# Fitting a minibinder to a Roadblock/LAMTOR2 domain

This site poses a problem of mixed chemistry: an aromatic ring and several aliphatic side chains lie among carboxylates and polar backbone groups. Covering the nonpolar parts also risks stripping water from their polar neighbors. The target is a Roadblock/LAMTOR2 domain-containing protein from Rhodothermales, and its partner is a 79-residue minibinder. All structures and outcomes here are computed predictions, not measurements.

Target sequence: MSTIESINSVLKNLANAIPGQIDGTVIASTDGFVISDTLTGEEAEEVAAMVATTMGVSKRMSLTLTAGDVEETSIKGENRSVFMYRVGGEGVLAVIAAGDANVGMINLRARSAADKIKAYLADPSTASA

Starting binder: DSSSSSARLDRSLKLEEKDGKKTATVTVKITKPDGDEWTGTFSADVKSAKELIKFLRRVVKFLKAAFPDEFKDLFPFFQ

Folding the sequences together gives this model.
């Protein structure tokens, strides 16, 4: 099992961790490529690009206002929320959640997933393949 | 084409496995403001998520060098 497949498993587990509250998950590179998702392909590509751009703007704002590097940002819409988490220096985890989702529980589960993905992105692979 | 005011980037990443070998393929289409299109395909063997990220970085570095005037439109807040 490659670290790529391990990341996919983390996303699937996260997507199912809180029944009825998570509509989808995406892990994007900071360049806006879909690394893995639980969405459709074309939708996932557009989402990943938008997530990377949003985190880039958030990073610029956070550094400009001397808040440090961005860790997390979120969008609360009328019907849904989007939670975005920095994954090391290489990726962004996005969680698309129902509008009535428990924010504390989403953060708890997503931060745990982001830590696992961060480790896999840093792992040189023990499979030597 | 007079309908476009900025460059656009369509990007995709596909991961395939054949005979135990994992290959990442990136397809990029850049549409310039005048409507001209450029397409590129990049492939690499990737054994881990770390190698995948390194490959994606190389693709972006190439695009920055090849399309320096358009790069800010293609990656507006991402450097």

Each round applies script-chosen replacements to the current lead, the best binder so far.

## The helix facing target E90 and L121

Round 1 makes K22->R/A49->G/I53->V/R57->K. In the binder's first helix, A49 touches target T3 and L121, with a backbone hydrogen bond to T3. Binder I53 rests on target E90 and L121, while R57 forms a salt bridge with E90 and a hydrogen bond to the target's G89 backbone. K22, on the binder's second strand, grazes target S2. Per the model, binding moves sharply downward, so the starting design stays. No reliable pose emerges. Glycine and valine both shrink the side chain and favor helices less, which may loosen this patch.

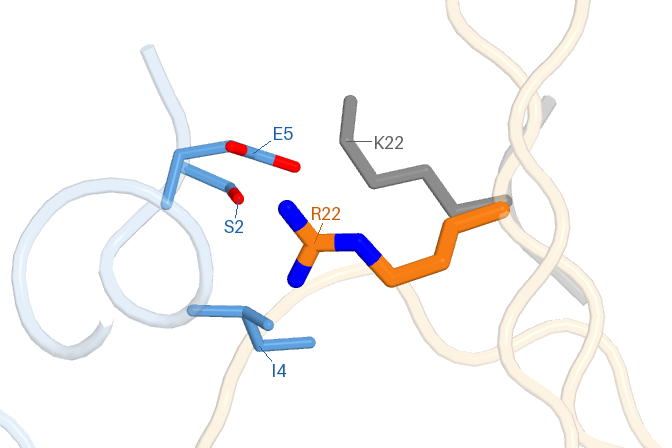
K22->R is overlaid on the earlier pose near target S2, I4 and E5, with the old side chain gray, the new one orange and target residues blue. Each close-up shows one of several predicted models, with close polar atoms joined by dashes; only those that persist from model to model count as bonds in the text.

Round 2 tries S12->T/R57->E/F75->L/F78->L. Apart from R57, the partner of target E90, these binder residues touch lightly: first-strand S12 at target F33 and E45, and, in the C-terminal loop, F75 at target D31 and F78 at T30, D31 and A52. The set greatly weakens predicted binding, and the binder cannot be placed with confidence. Repulsion between the new glutamate and target E90 is one plausible cause.

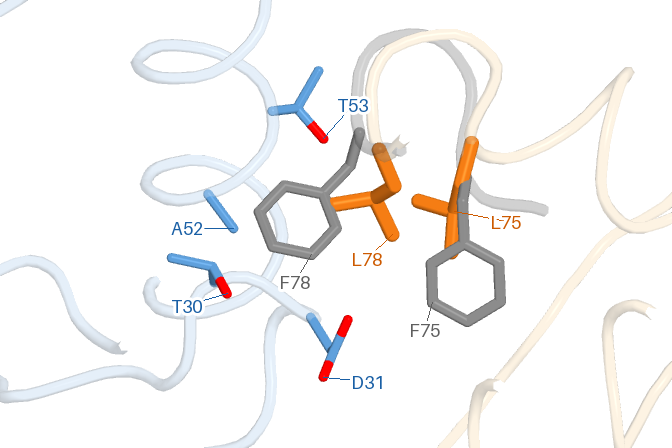
F78->L and F75->L are overlaid on the earlier pose beside target T30, D31, A52 and T53.

Round 3 introduces L13->V/K50->R/I53->L/R57->K. Binder L13, on the first strand, brushes target F33 and V34, and helical K50 skims target L121 through P124. Binder I53 and R57 hold their contacts around target E90. This variant's predicted binding is stronger, and it becomes the current lead with all four replacements.

Binder V13 and the unchanged V60 now pack against target F33, and R50 lies along target D123 and P124. Binder L53 adds target I35, while K57 keeps the salt bridge. Broader packing with the charge pair preserved probably helps, though no single replacement can take the credit.

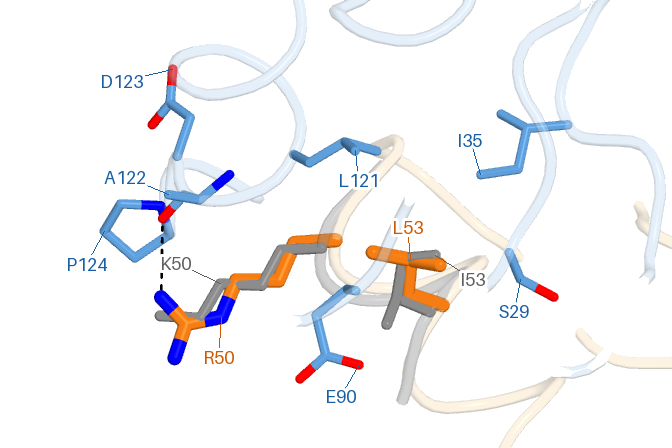
I53->L and K50->R are shown with target I35, E90, L121, D123 and P124.

## The helix and the C-terminal loop

Round 4 makes A49->L/F77->W. Binder A49 sits against target T3 and L121, and loop residue F77 covers T53, G56, V57 and R60 on a target helix. Bearing these replacements, the binder is predicted to bind far less strongly.

The pose shifts. Binder L49 reaches target I7 but loses the T3 hydrogen bond, and W77 moves toward target D31, G32, A49 and A52. Binder R11 trades its backbone partner from target D31 to G32. The added bulk may be levering the binder out of position.

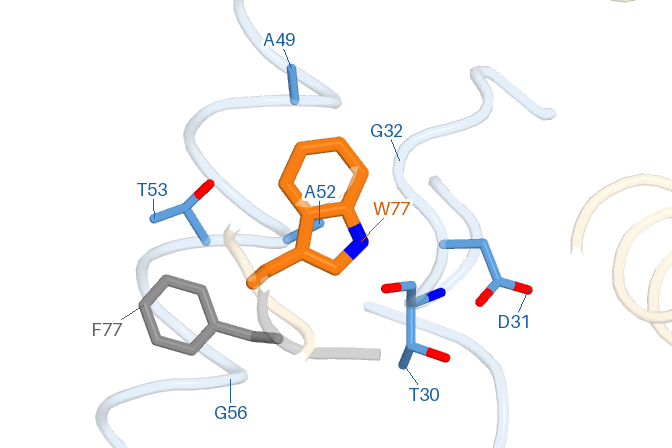
F77->W is shown among target D31, G32, A49, A52 and T53.

Round 5 tests L53->E/F78->W. Binder L53 nestles among target I35, E90 and L121, and F78 leans on target D31. Following these replacements, modelled binding is much weaker, with no dependable pose. A carboxylate at binder position 53 would face two nonpolar side chains and another acid, a likely penalty, although the tryptophan may contribute.

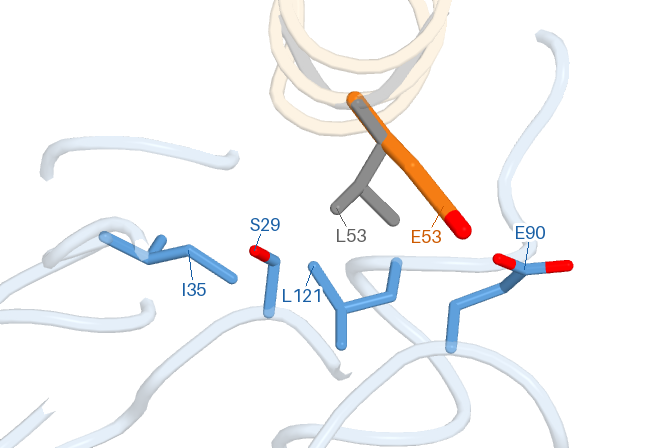
L53->E is overlaid on the earlier pose near target S29, I35, E90 and L121.

Round 6 applies V13->I/L15->A/F77->H/Q79->E. On the binder's first strand, V13 contacts target F33 and L15 grazes I4. In its loop, F77 covers the target helix and Q79 just reaches target K59. The model suggests that affinity ends up far lower. It offers no trustworthy pose, so contacts cannot say whether strand or loop is responsible.

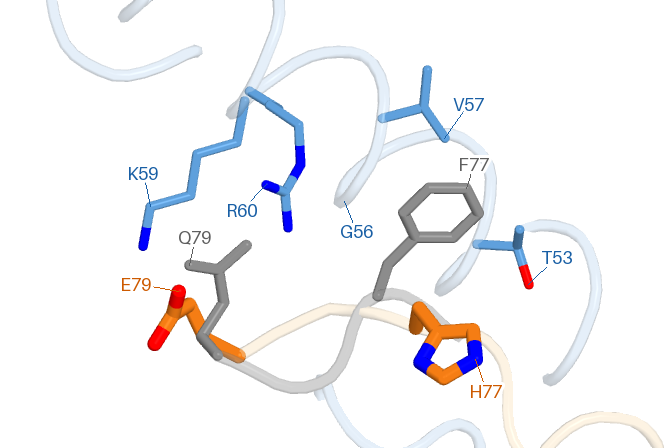
F77->H and Q79->E are shown with target T53, G56, V57, K59 and R60.

Round 7 brings S12->A/K22->D/A49->I/L53->F. In the current lead, S12 touches target E45, K22 forms a salt bridge with target E5, and A49 and L53 share target L121. Predicted binding falls steeply.

Binder I49 adds target I7 and F53 adds target S29 and G91. However, the T3 hydrogen bond and E5 salt bridge disappear, and binder R50 leaves target D123 and P124. The extra packing apparently cannot repay these losses.

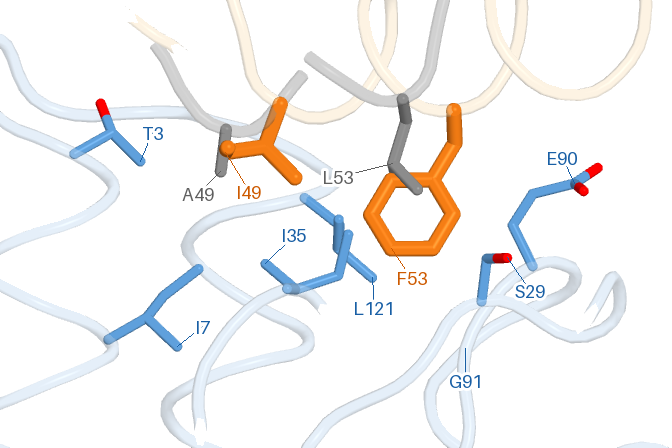
A49->I and L53->F are shown with target T3, I7, S29, I35, E90 and L121.

## The strands, target F33 and the neighboring helices

Round 8 makes L15->F/E51->A/L56->I/F77->W. Binder L15 and helical E51 only graze target I4 and T126, respectively. Helical L56 rests on target F33, and F77 on the target helix. Together, the replacements leave predicted binding about as it is, and the current lead stays.

Binder F15 packs against target I4 and I56 adds target S29, but W77 loses target V57 and R60. Binder K57 switches from target E90 to D31. Gains and losses may cancel.

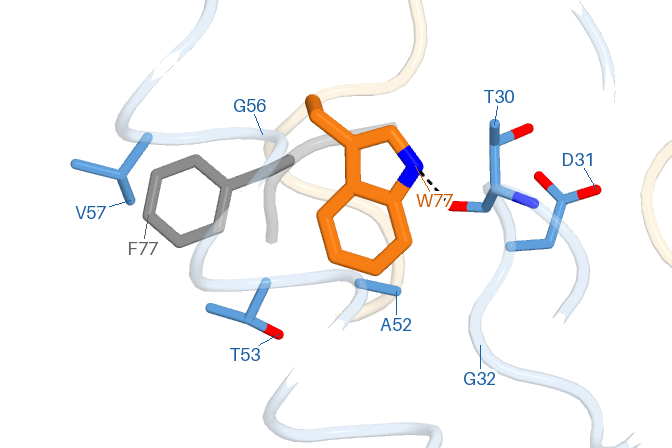
F77->W is shown near target D31, A52, T53, G56 and V57.

Round 9 tries V26->E/F75->Y. Binder V26, on the second strand, touches target F33, and F75 lies against target D31. This variant's computed binding is much weaker than the current lead's, and its placement is uncertain. Burying a charge against the target's phenyl ring is probably costly, though the tyrosine's effect cannot be separated.

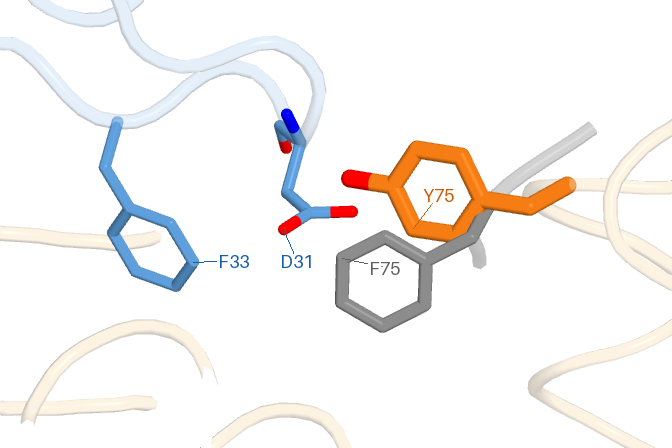
F75->Y is overlaid on the earlier pose beside target D31 and F33.

Round 10 tests K22->R/F77->V. Binder K22 pairs with target E5, and F77 spans the target helix from T53 to R60. With both replacements, the binder is expected to bind with roughly unchanged strength, and neither is kept.

Binder R22 preserves the salt bridge and adds a hydrogen bond to target S2, while V77 merely brushes target G56 and V57. Either the ring contributes little, or the arginine offsets its loss.

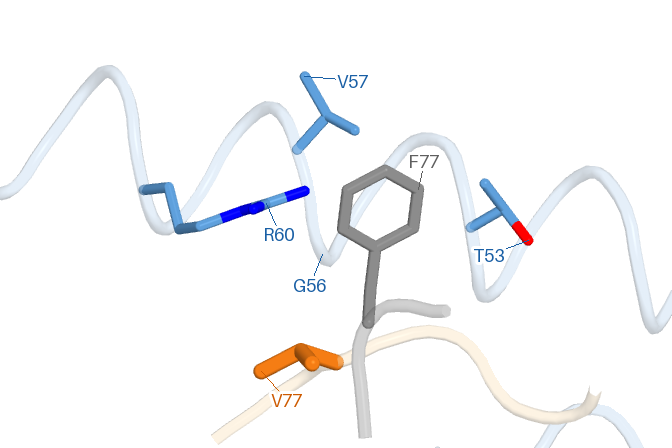
F77->V is shown facing target T53, G56, V57 and R60.

Round 11 introduces E51->D/F77->W. Binder E51 has only a glancing contact with target T126, and F77 again starts on the target helix. After these changes, the binder is predicted to bind more weakly.

Binder D51 makes no lasting contact, and W77 touches only target T53 and G56, as in round 8. Aspartate's poor helix propensity, or the absence of that round's added packing, could explain the different result.

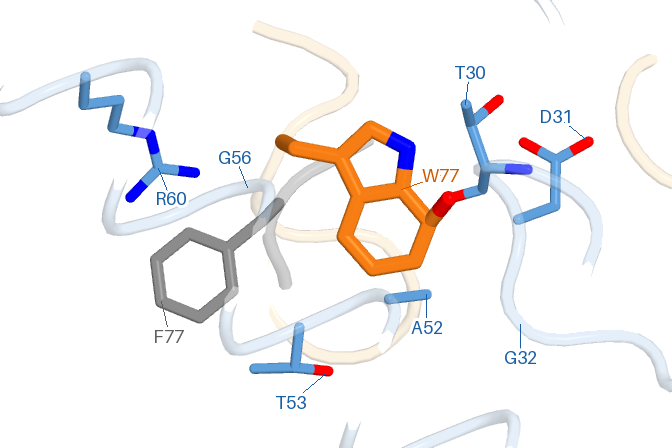
F77->W is shown near target D31, A52, T53, G56 and R60.

## The patches around target F33 and L121

Round 12 applies V13->E/V26->A/R50->L/F77->V. Both binder valines contact target F33, R50 lies along target D123 and P124, and F77 covers the target helix. The model puts affinity far below its previous level and finds no convincing pose. Since V77 is tolerated alongside R22 in round 10, suspicion falls mainly on the eroded nonpolar cover of target F33 and the loss of binder R50.

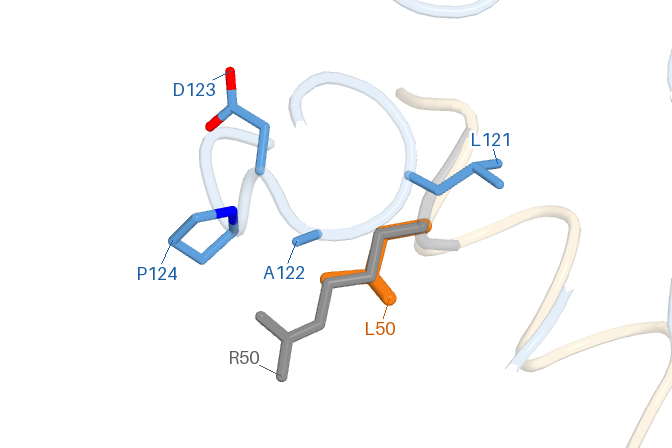
R50->L is overlaid on the earlier pose beside target L121, A122, D123 and P124.

Round 13 makes K22->V/L53->F/K57->E/F78->M. Binder K22 and K57 pair with target E5 and E90, L53 sits by target I35 and L121, and F78 touches target D31. Per the model, binding drops a long way, leaving the pose unresolved. Removing both salt-bridging lysines, and putting an acid opposite target E90, probably accounts for much of this.

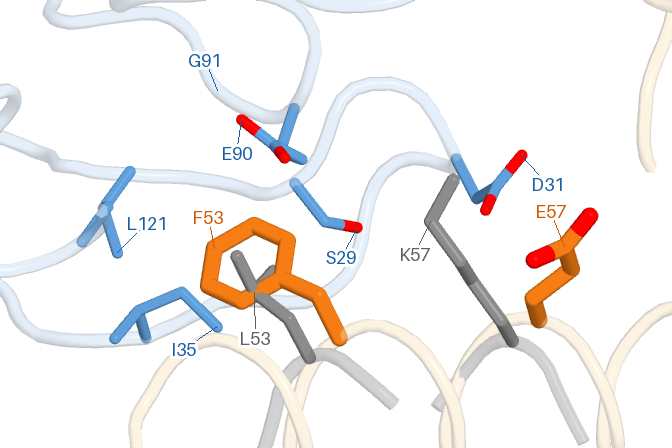
L53->F and K57->E are shown with target D31, I35, E90 and L121.

## The target's D31 loop and adjacent helix

Round 14 tries R11->S/L53->Y/L56->Q/F77->A. R11, on the binder's first strand, hydrogen-bonds to the target's D31 backbone and lies over G32 and F33. Binder L53 occupies the patch by target I35, L56 touches target F33, and F77 covers the target helix. The combination severely weakens modelled binding, with no reliable pose. Serine is probably too short to replace arginine's hydrogen bond, and the other replacements could each disturb nonpolar packing.

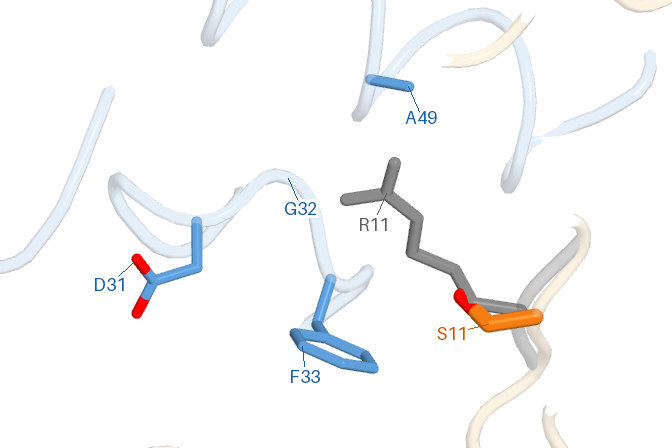
R11->S is overlaid on the earlier pose near target D31, G32, F33 and A49.

Round 15 tests R11->E/V60->H/P76->W/F77->D. Binder R11 and helical V60 both contact target D31 and F33. Binder P76 has no regular partner, and F77 lies on the target helix. This variant's predicted binding is far weaker than the current lead's, and no pose is credible. Glutamate cannot donate arginine's hydrogen bond, and two new acids near target D31 may add repulsion.

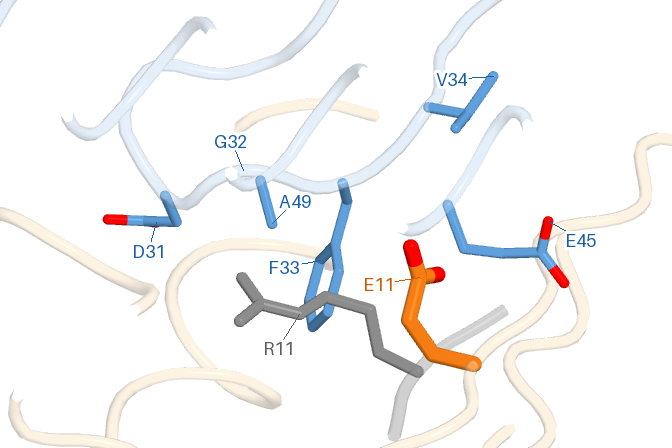
R11->E is shown with target D31, G32, F33 and E45.

Round 16 introduces F77->Q/F78->H. Binder F77 covers target T53, G56, V57 and R60, and F78 leans on target D31. Bearing this pair, the binder is predicted to bind more strongly, and both replacements enter the current lead.

Binder Q77 packs against target A52 and T53, hydrogen-bonding to T53 and the target's A49 backbone. Binder H78 hydrogen-bonds to target D31. Elsewhere, binder R11 gains a bond to the target's G32 backbone, and F75 reaches target F33. The pair seems to satisfy polar groups that phenyl rings can only cover, though neither replacement is tested alone.

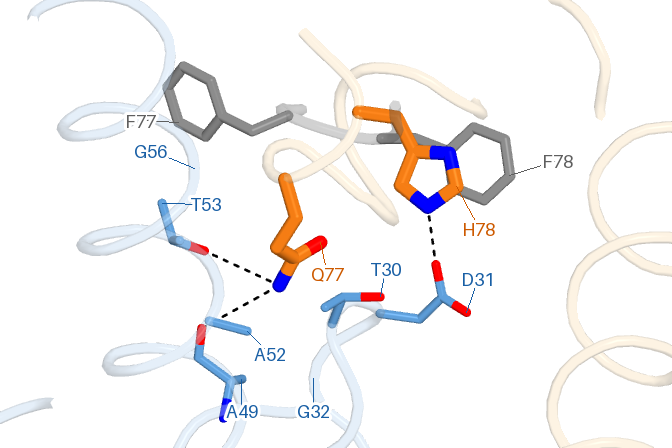
F77->Q and F78->H are shown with target D31, G32, A49, A52 and T53.

Round 17 applies R11->H/L56->I/K57->L/Q77->N. Binder R11 bonds to the target backbone at D31 and G32, and L56 touches target F33. Binder K57 pairs with target E90, and Q77 bonds to target A49 and T53. Following these replacements, computed binding is much weaker, and the binder has no assured placement. Histidine and asparagine may fall short of the hydrogen-bond partners, and leucine cannot form a salt bridge.

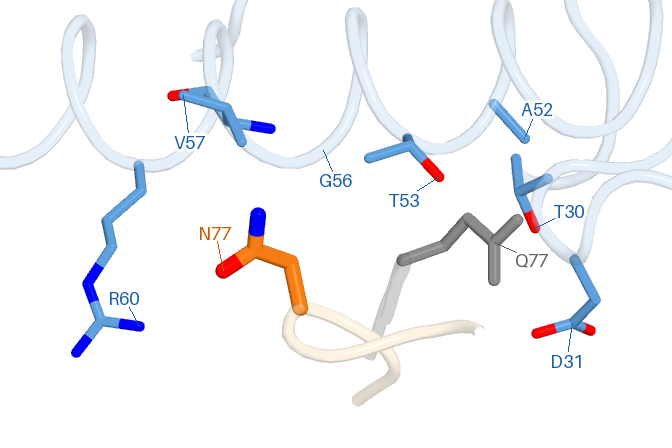
Q77->N is shown with target D31, A52, T53, G56, V57 and R60.

## The whole interface

The best design is the lead from round 16. It carries L13->V/K50->R/I53->L/R57->K/F77->Q/F78->H, has a confidently modelled interface, and is predicted to bind far better than the start.

Final binder: DSSSSSARLDRSVKLEEKDGKKTATVTVKITKPDGDEWTGTFSADVKSARELLKFLKRVVKFLKAAFPDEFKDLFPQHQ

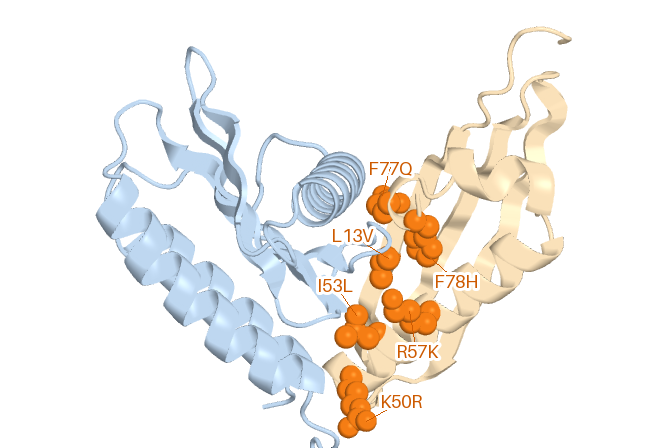
The final complex shows the target in pale blue and the binder in pale orange, with side chains that differ from the start as orange spheres.

The predictions favor nonpolar cover for two patches. Binder V13, L56, V60 and F75 surround target F33, while a leucine at binder position 53 fits against target I35 and L121. Nearby, they favor a small alanine at binder position 49, whose backbone bonds to target T3, and a long arginine at 50, which bonds to the target's A122 backbone.

Around these patches, they favor positive charges and hydrogen-bond donors. Binder positions 22 and 57 suit basic side chains facing target E5 and E90, and R11 engages the target's D31 and G32 backbone. Binder Q77 and H78 together supply partners for target T53, A49 and D31.

The predictions disfavor designs that put acids at binder positions 11, 13, 22, 26, 53 or 57, bulk at 49, or aromatic rings at 53, and no design with tryptophan at 77 improves on its lead. Because every round combines replacements, these preferences for individual positions remain inferences.